# Mutating a nanobody against a DUF4326 protein

The target is a DUF4326 domain-containing protein from Rhodobacterales, and the binder is a nanobody, or single antibody domain.

Target sequence: MTPRRIHWTRFEGKLPAGAKSIARPSRWGNPFRIGDPHPDHGHPMTRDDVVDLFADWIGRPEQQALRSLARPALAGHDLACSCPDGARCHGDGWLALLAAPDDGA

Starting nanobody: QVQLQESGGGLVQSGGSLRLSCAASRNISSLRITGWYRQAPGNQRELVASIYSDGRIYYVDSVKGRFTISRDIAENTVYLQMNSLNPEDTAVYYCKGSEYLIFGSNNYWGKGTQVTVSS

Co-folded model of the target and the binder:
């Protein structure tokens, strides 16, 4: 089974077996919040903004340790967050990262 | 892969106007953000204005009311209309385009165009 991003909230009961939460307050959560001021431009951030910023941020050299921790913790698991089905989500970035070869080439 | 090329720089007297153009090698609406930066000698490159693919626009305070960013999607060009120029606006102006992938991002820069404002 190819890991997927799945929608889950507390109102849907226990986290599905084998899934890992990537929602706050976990360390896998998106540090950029919808509605917060954009770090460069000051306007309230949209979903597109926070996902774009996450995609850039998680790829930076400074996040290498976090990426290294994420692979054993998340690889092979469905990733759960509160984002609606079909909506863009920082989980899309995690899935893409975890599908790629660890040391490139 | 996106190539960006600026034009429209030059020498202008204080109070004057210039219009900068940034031509892109492919559809600019596919770039999430396009915008203008400037760098004066000895300073860091700083954001001047930007326009998002969804139409949102940002200006730094020092240029608000004087500069206008716009785009022509059919011509793949982003513009910066600069009015009421003063010597502190003297800099090399750079066009930047940003695209975001599912993981990672790409940033594209032009080579710059000189703007010089004489007193």

The site on the target runs from a histidine-rich stretch (His38, His41, His43) along a helical surface bearing Asp49, Asp52 and Asp56, to a nonpolar patch around Ala96 and Leu97. The nanobody reaches it mainly through its three variable loops, CDR1 to CDR3. Numbering is sequential along each chain and follows no antibody scheme.

Every structure here, and every gain, loss or tie, is a computed estimate with no measurement behind it. Each candidate mutates the baseline, the best nanobody so far, and is compared with it.

## 1. R56P and G104T

The nanobody's Arg56, in CDR2, forms a salt bridge with target Asp49 and a hydrogen bond with His43. Its Gly104, in CDR3, hydrogen-bonds to target Ala55, backbone to backbone.

With R56P and G104T, predicted binding falls sharply. No reliable complex emerges. Proline removes the charge, and threonine may crowd a close backbone approach, so either could be responsible.

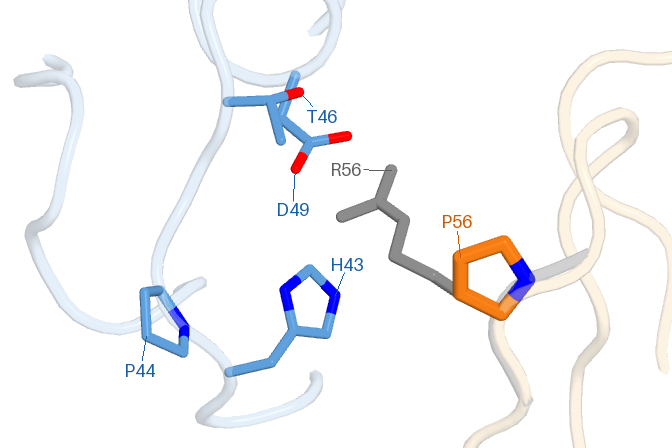
R56P laid onto the baseline pose near target His43 and Asp49, with the old side chain gray, the new one orange and target residues blue. Here and below, any dashes link polar atoms that lie close in one sampled model; the text follows the consensus of the predictions, so the two can differ.

## 2. R56L

Here Arg56 alone changes, exchanging its polar contacts with target His43 and Asp49 for a hydrophobic side chain.

The predicted advantage goes to the baseline by a wide margin, and the candidate's placement is uncertain. Leucine can form neither a salt bridge nor a side-chain hydrogen bond, which probably explains the loss.

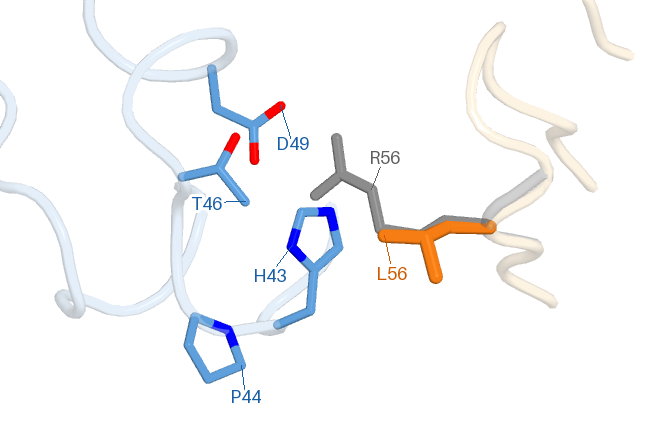
R56L laid onto the baseline pose beside target His43 and Asp49.

## 3. L101W and S105Y

Both mutations enlarge CDR3 residues. Leu101 only grazes target Ala55, while Ser105 sits against target Asp56 and hydrogen-bonds to it.

The candidate is predicted to bind far more weakly, with no convincing pose. There may be too little room for one or both rings beside the helix.

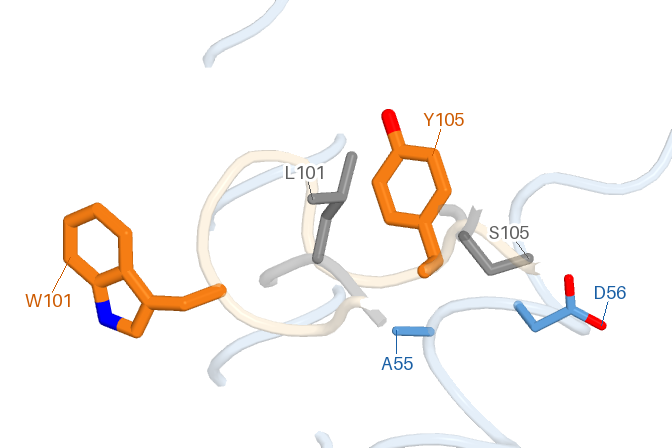
L101W and S105Y with target Ala55 and Asp56.

## 4. F103Y

Phe103, in CDR3, rests against target Ile58, Gly59, Arg67 and Leu97. The mutation adds a hydroxyl to its ring.

With F103Y, the nanobody is expected to bind more tightly, and this becomes the baseline. Tyr103 keeps target Leu97 but otherwise contacts Gly93 and Ala96. No hydrogen bond appears for the hydroxyl, so the gain may come from how the ring is seated.

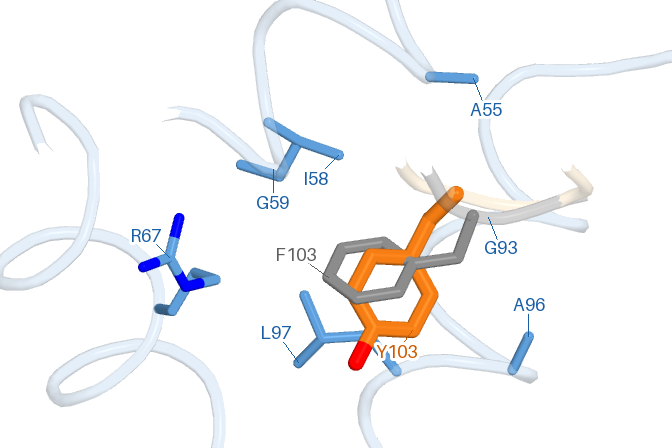
F103Y among target Ile58, Gly59, Arg67, Gly93, Ala96 and Leu97.

## 5. S50Y

Ser50, a small CDR2 residue, hydrogen-bonds to target His41.

Under S50Y, modelled binding is much worse, and the complex cannot be placed reliably. Tyrosine retains a hydroxyl but carries it much farther out, and its ring likely crowds the space that His41 occupies.

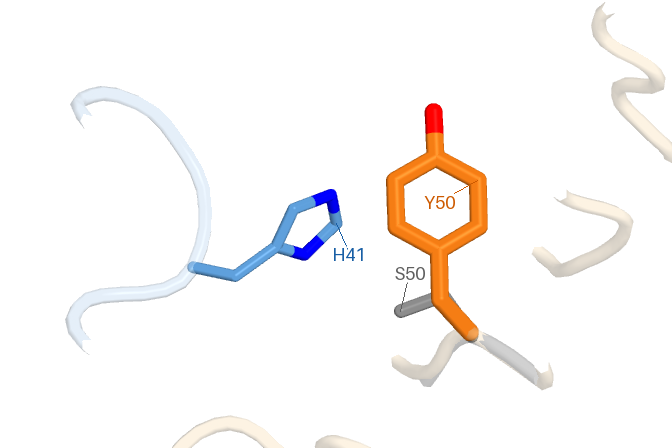
S50Y laid onto the baseline pose next to target His41.

## 6. Y103R

The nanobody's Tyr103 lies on target Gly93, Ala96 and Leu97.

Y103R sends predicted binding steeply down and leaves no dependable pose. A flexible, charged side chain is probably a poor substitute for an aromatic ring on this nonpolar patch.

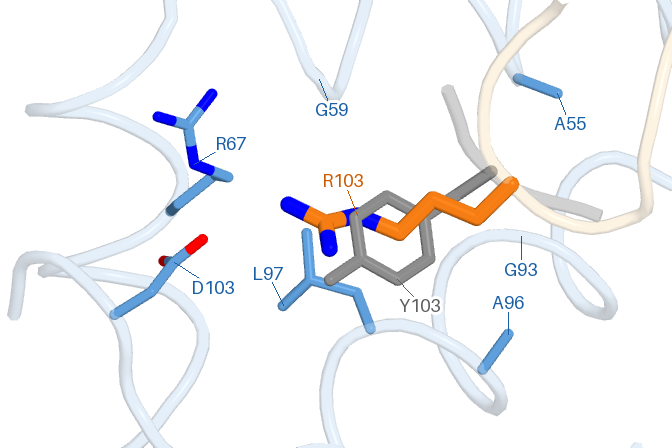
Y103R with target Arg67, Gly93, Ala96 and Leu97.

## 7. R56H and Y100N

Arg56 pairs with target Asp49, and Tyr100, in CDR3, lies across target Asp52 and Asp56.

The prediction strongly favors the baseline, and the candidate has no settled orientation. Histidine is shorter than arginine and usually neutral, while asparagine covers less surface than tyrosine. Both changes could cost contacts, and their effects cannot be separated.

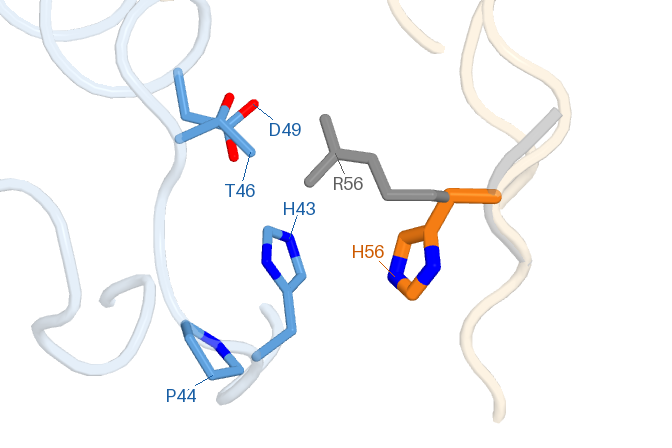
R56H laid onto the baseline pose near target His43 and Asp49.

## 8. S30I and S50G

Ser30, in CDR1, has no persistent contact with the target. Ser50 makes the hydrogen bond to target His41.

This candidate is predicted to bind tighter, so both mutations are carried forward. Neither new residue contacts the target consistently, but the nanobody's Tyr52 and Tyr58 each gain a hydrogen bond to His41. Its framework Leu47 loses contact with His41, and its Tyr103 leaves target Gly93.

Removing the serine side chain may let His41 settle between the tyrosines. That would fit the poor result with a bulky residue at position 50, although S30I could also contribute.

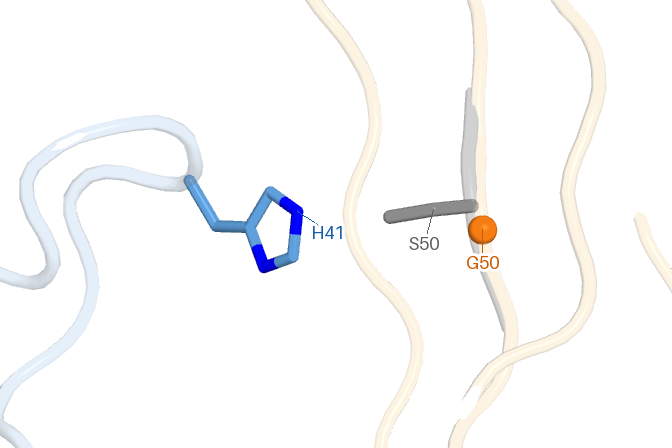
S50G beside target His41.

## 9. Y52F

Tyr52, in CDR2, now hydrogen-bonds to target His41 and His43 and also leans on His43.

With Y52F, the nanobody is expected to bind much less tightly, and no trustworthy pose is found. Only the hydroxyl has gone, which suggests that the hydrogen bonds matter and the ring alone is insufficient.

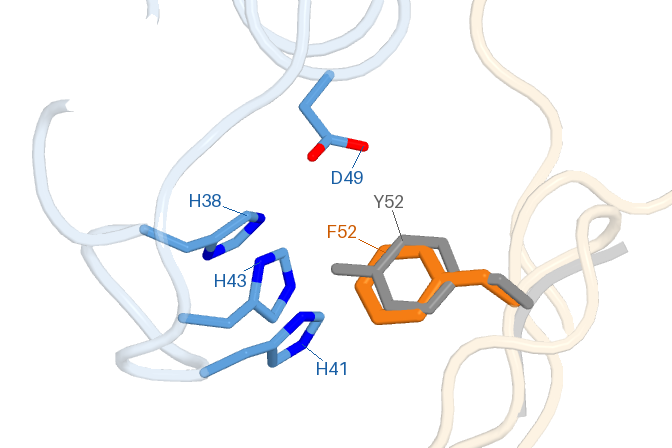
Y52F laid onto the baseline pose among target His38, His41, His43 and Asp49.

## 10. Y58E and Y103F

The nanobody's Tyr58, in CDR2, both rests on and hydrogen-bonds to target His41. In the current baseline, Tyr103 touches target Ile58, Gly59 and Leu97.

Under these mutations, predicted binding is far worse, with the arrangement unresolved. Glutamate removes a ring and brings negative charge toward an acidic site. However, Y103F also undoes an earlier gain, so the cause may be shared.

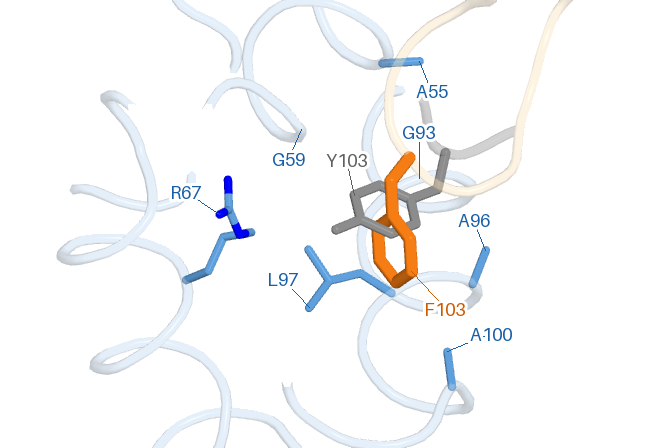
Y103F with target Gly59, Arg67, Ala96 and Leu97.

## 11. Y58Q and Y103F

The same tyrosines change, Tyr58 at target His41 and Tyr103 by target Leu97, this time with neutral glutamine at position 58.

Computed binding drops a long way, again without a reliable complex. Negative charge is therefore unlikely to be the whole explanation for the previous result. Losing the Tyr58 ring may matter, but both candidates also carry Y103F.

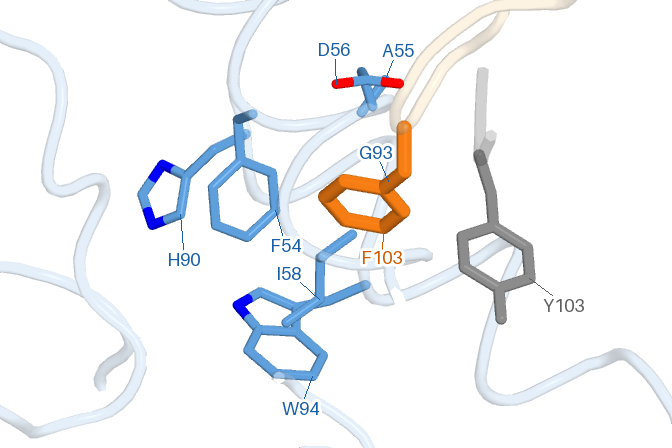
Y103F laid onto the baseline pose near target Phe54, Ala55, Ile58 and Trp94.

## 12. R32H and R56L

Arg32, in CDR1, forms salt bridges with target Asp49 and Asp52, and Arg56 also pairs with Asp49.

The baseline holds a large predicted advantage, and the candidate finds no clear pose. The acidic helix loses two positive partners. Because R56L was already damaging alone, this says little about R32H itself.

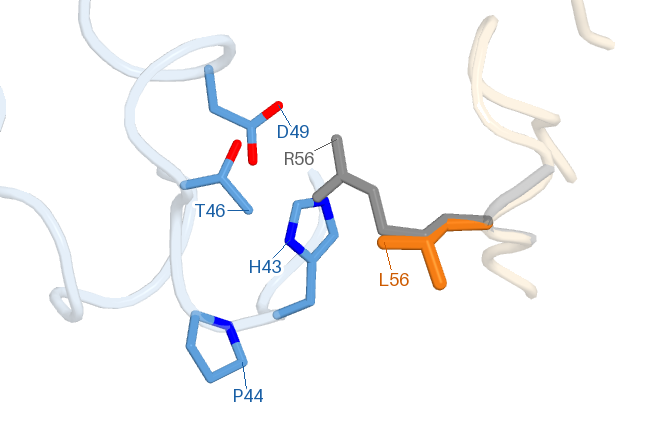
R56L laid onto the baseline pose with target His43, Pro44, Thr46 and Asp49.

## 13. Y100R

The nanobody's Tyr100 covers target Asp52 and Asp56, and the mutation offers them a positive charge.

The candidate is predicted to bind far more weakly and cannot be positioned with confidence. Opposite charge does not guarantee a useful salt bridge. The flat ring probably fits this helical surface better, and nearby target Arg88 might repel an arginine.

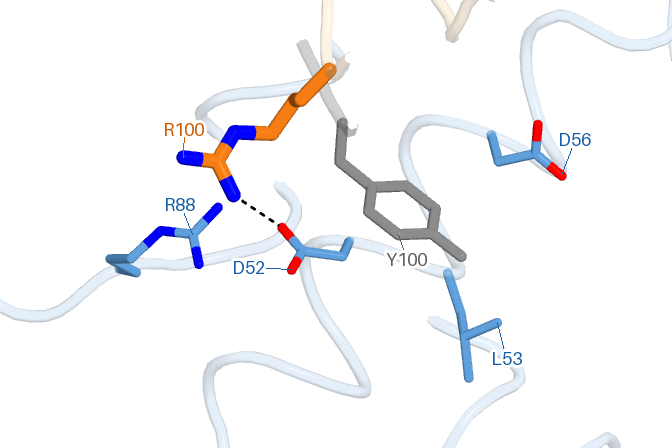
Y100R with target Asp52, Leu53, Asp56 and Arg88.

## 14. S98T and I102Y

Both positions lie in CDR3. Ser98 makes no lasting target contact, while Ile102 touches target Asp92 and Ala96.

With this pair, the nanobody is expected to bind more tightly, giving a new baseline. Thr98 stays clear of the target, Tyr102 contacts only Ala96, and Tyr103 moves off target Ile58 and Gly59 to lie on Ala96 and Leu97. The contacts do not explain the gain, and neither mutation can be credited alone.

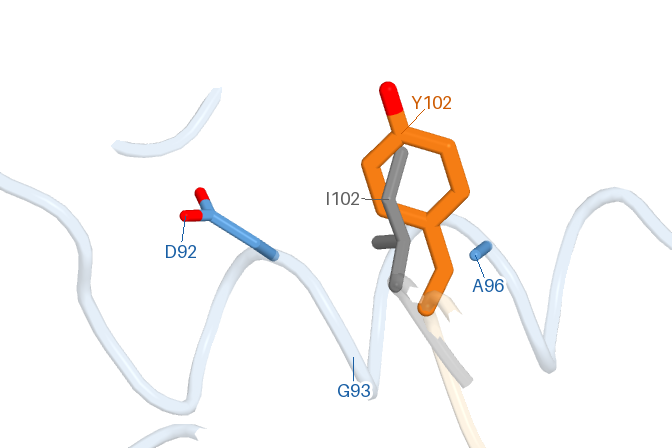
I102Y beside target Asp92, Gly93 and Ala96.

## 15. Y52Q and G104D

The nanobody's Tyr52 bridges target His41 and His43, and Gly104 holds the backbone hydrogen bond to target Ala55.

Under Y52Q and G104D, modelled binding is much worse, and no dependable complex results. Glutamine may not reproduce the tyrosine's reach and packing, while aspartate adds bulk and negative charge beside an acidic helix. Either could be enough.

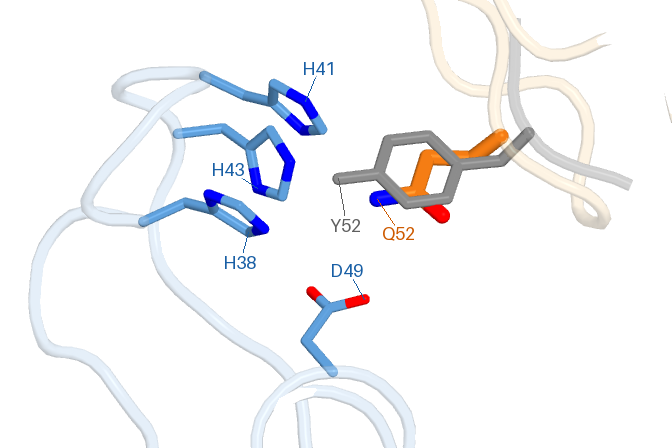
Y52Q laid onto the baseline pose near target His38, His41 and His43.

## 16. R56K and Y103F

Arg56 supplies a salt bridge to target Asp49, and Tyr103 sits on target Ala96 and Leu97.

These mutations lower predicted binding greatly. Lys56 rests against target His43 without pairing with Asp49, and Phe103 returns to target Ile58, Gly59, Arg67 and Leu97. Lysine keeps the charge but may lack the reach and geometry needed for the bridge, though Y103F could contribute to the loss.

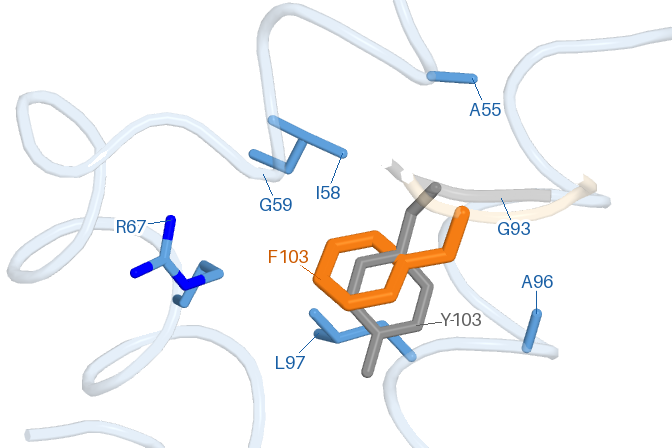
Y103F among target Ile58, Gly59, Arg67, Ala96 and Leu97.

## 17. Y102L and Y103F

Of these neighboring CDR3 tyrosines, Tyr102 touches target Ala96, and Tyr103 touches Ala96 and Leu97.

The prediction is roughly a tie, so the baseline stays. Leu102 keeps the Ala96 contact, and Phe103 again lies on target Ile58, Gly59, Arg67 and Leu97. This patch seems to accept more than one hydrophobic arrangement. The tie also points toward R56K as the larger problem in the previous candidate, unless Leu102 compensates for Phe103 here.

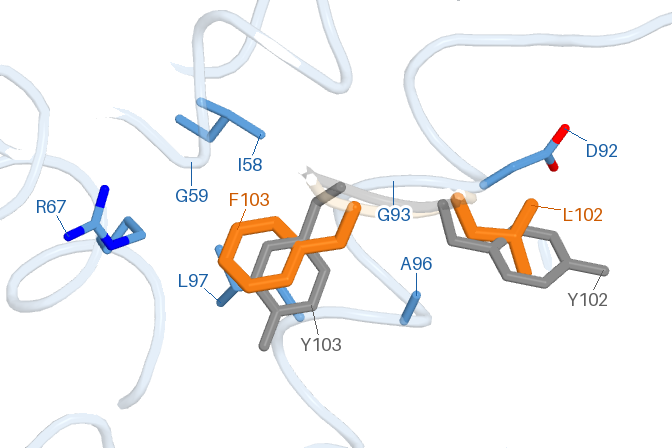
Y102L and Y103F with target Ile58, Gly59, Arg67, Ala96 and Leu97.

## 18. S105H

The nanobody's Ser105 nestles against target Asp56 and hydrogen-bonds to it.

With S105H, the candidate is predicted to bind far more weakly. Yet His105 keeps both interactions, Arg32 gains packing against target Asp52, and Arg56 gains a hydrogen bond to target His43. These contacts do not account for the loss, although the larger side chain may strain the fit.

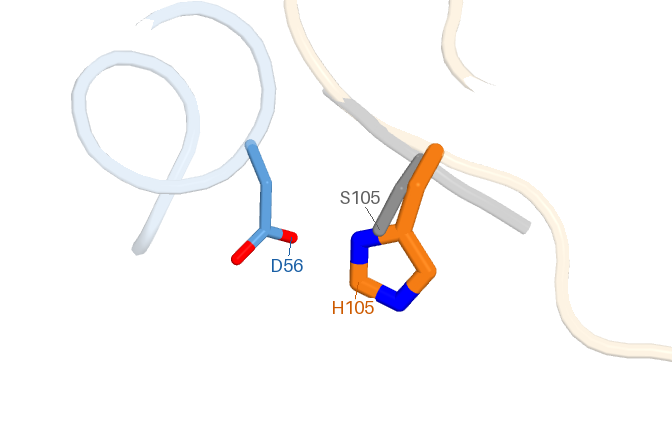
S105H next to target Asp56.

## What this target wants from a binder

The best design is candidate 14, carrying S30I, S50G, S98T, I102Y and F103Y. It is predicted to bind far better than the starting nanobody, with a confidently modelled interface.

Its sequence: QVQLQESGGGLVQSGGSLRLSCAASRNISILRITGWYRQAPGNQRELVAGIYSDGRIYYVDSVKGRFTISRDIAENTVYLQMNSLNPEDTAVYYCKGTEYLYYGSNNYWGKGTQVTVSS

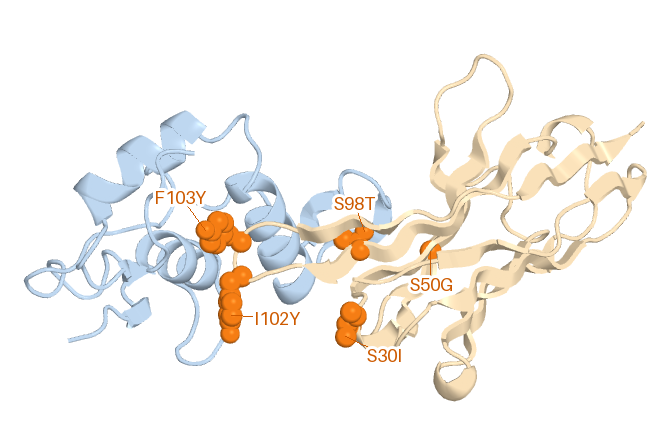
The final complex, with the target pale blue, the nanobody pale orange and the mutated side chains as orange spheres.

At target His41 and His43, the predictions favor hydrogen-bonding tyrosines at nanobody positions 52 and 58, with a small residue at 50. The evidence is most direct for the Tyr52 hydroxyl.

Along the acidic helix, they favor Arg56 facing target Asp49, Tyr100 over Asp52 and Asp56, and a compact Ser105 at Asp56. The nanobody's Arg32 pairs with target Asp52 and its Gly104 bonds to Ala55. Both seem worth keeping, though neither is mutated alone.

At target Ala96 and Leu97, they favor hydrophobic packing from position 102 and an aromatic ring at 103. Two tyrosines serve, and leucine with phenylalanine does about as well.

The predictions argue against bulk at nanobody positions 50 and 105, replacing Arg56, removing the Tyr52 hydroxyl, and putting arginine at 100 or 103, however inviting the target's aspartates look.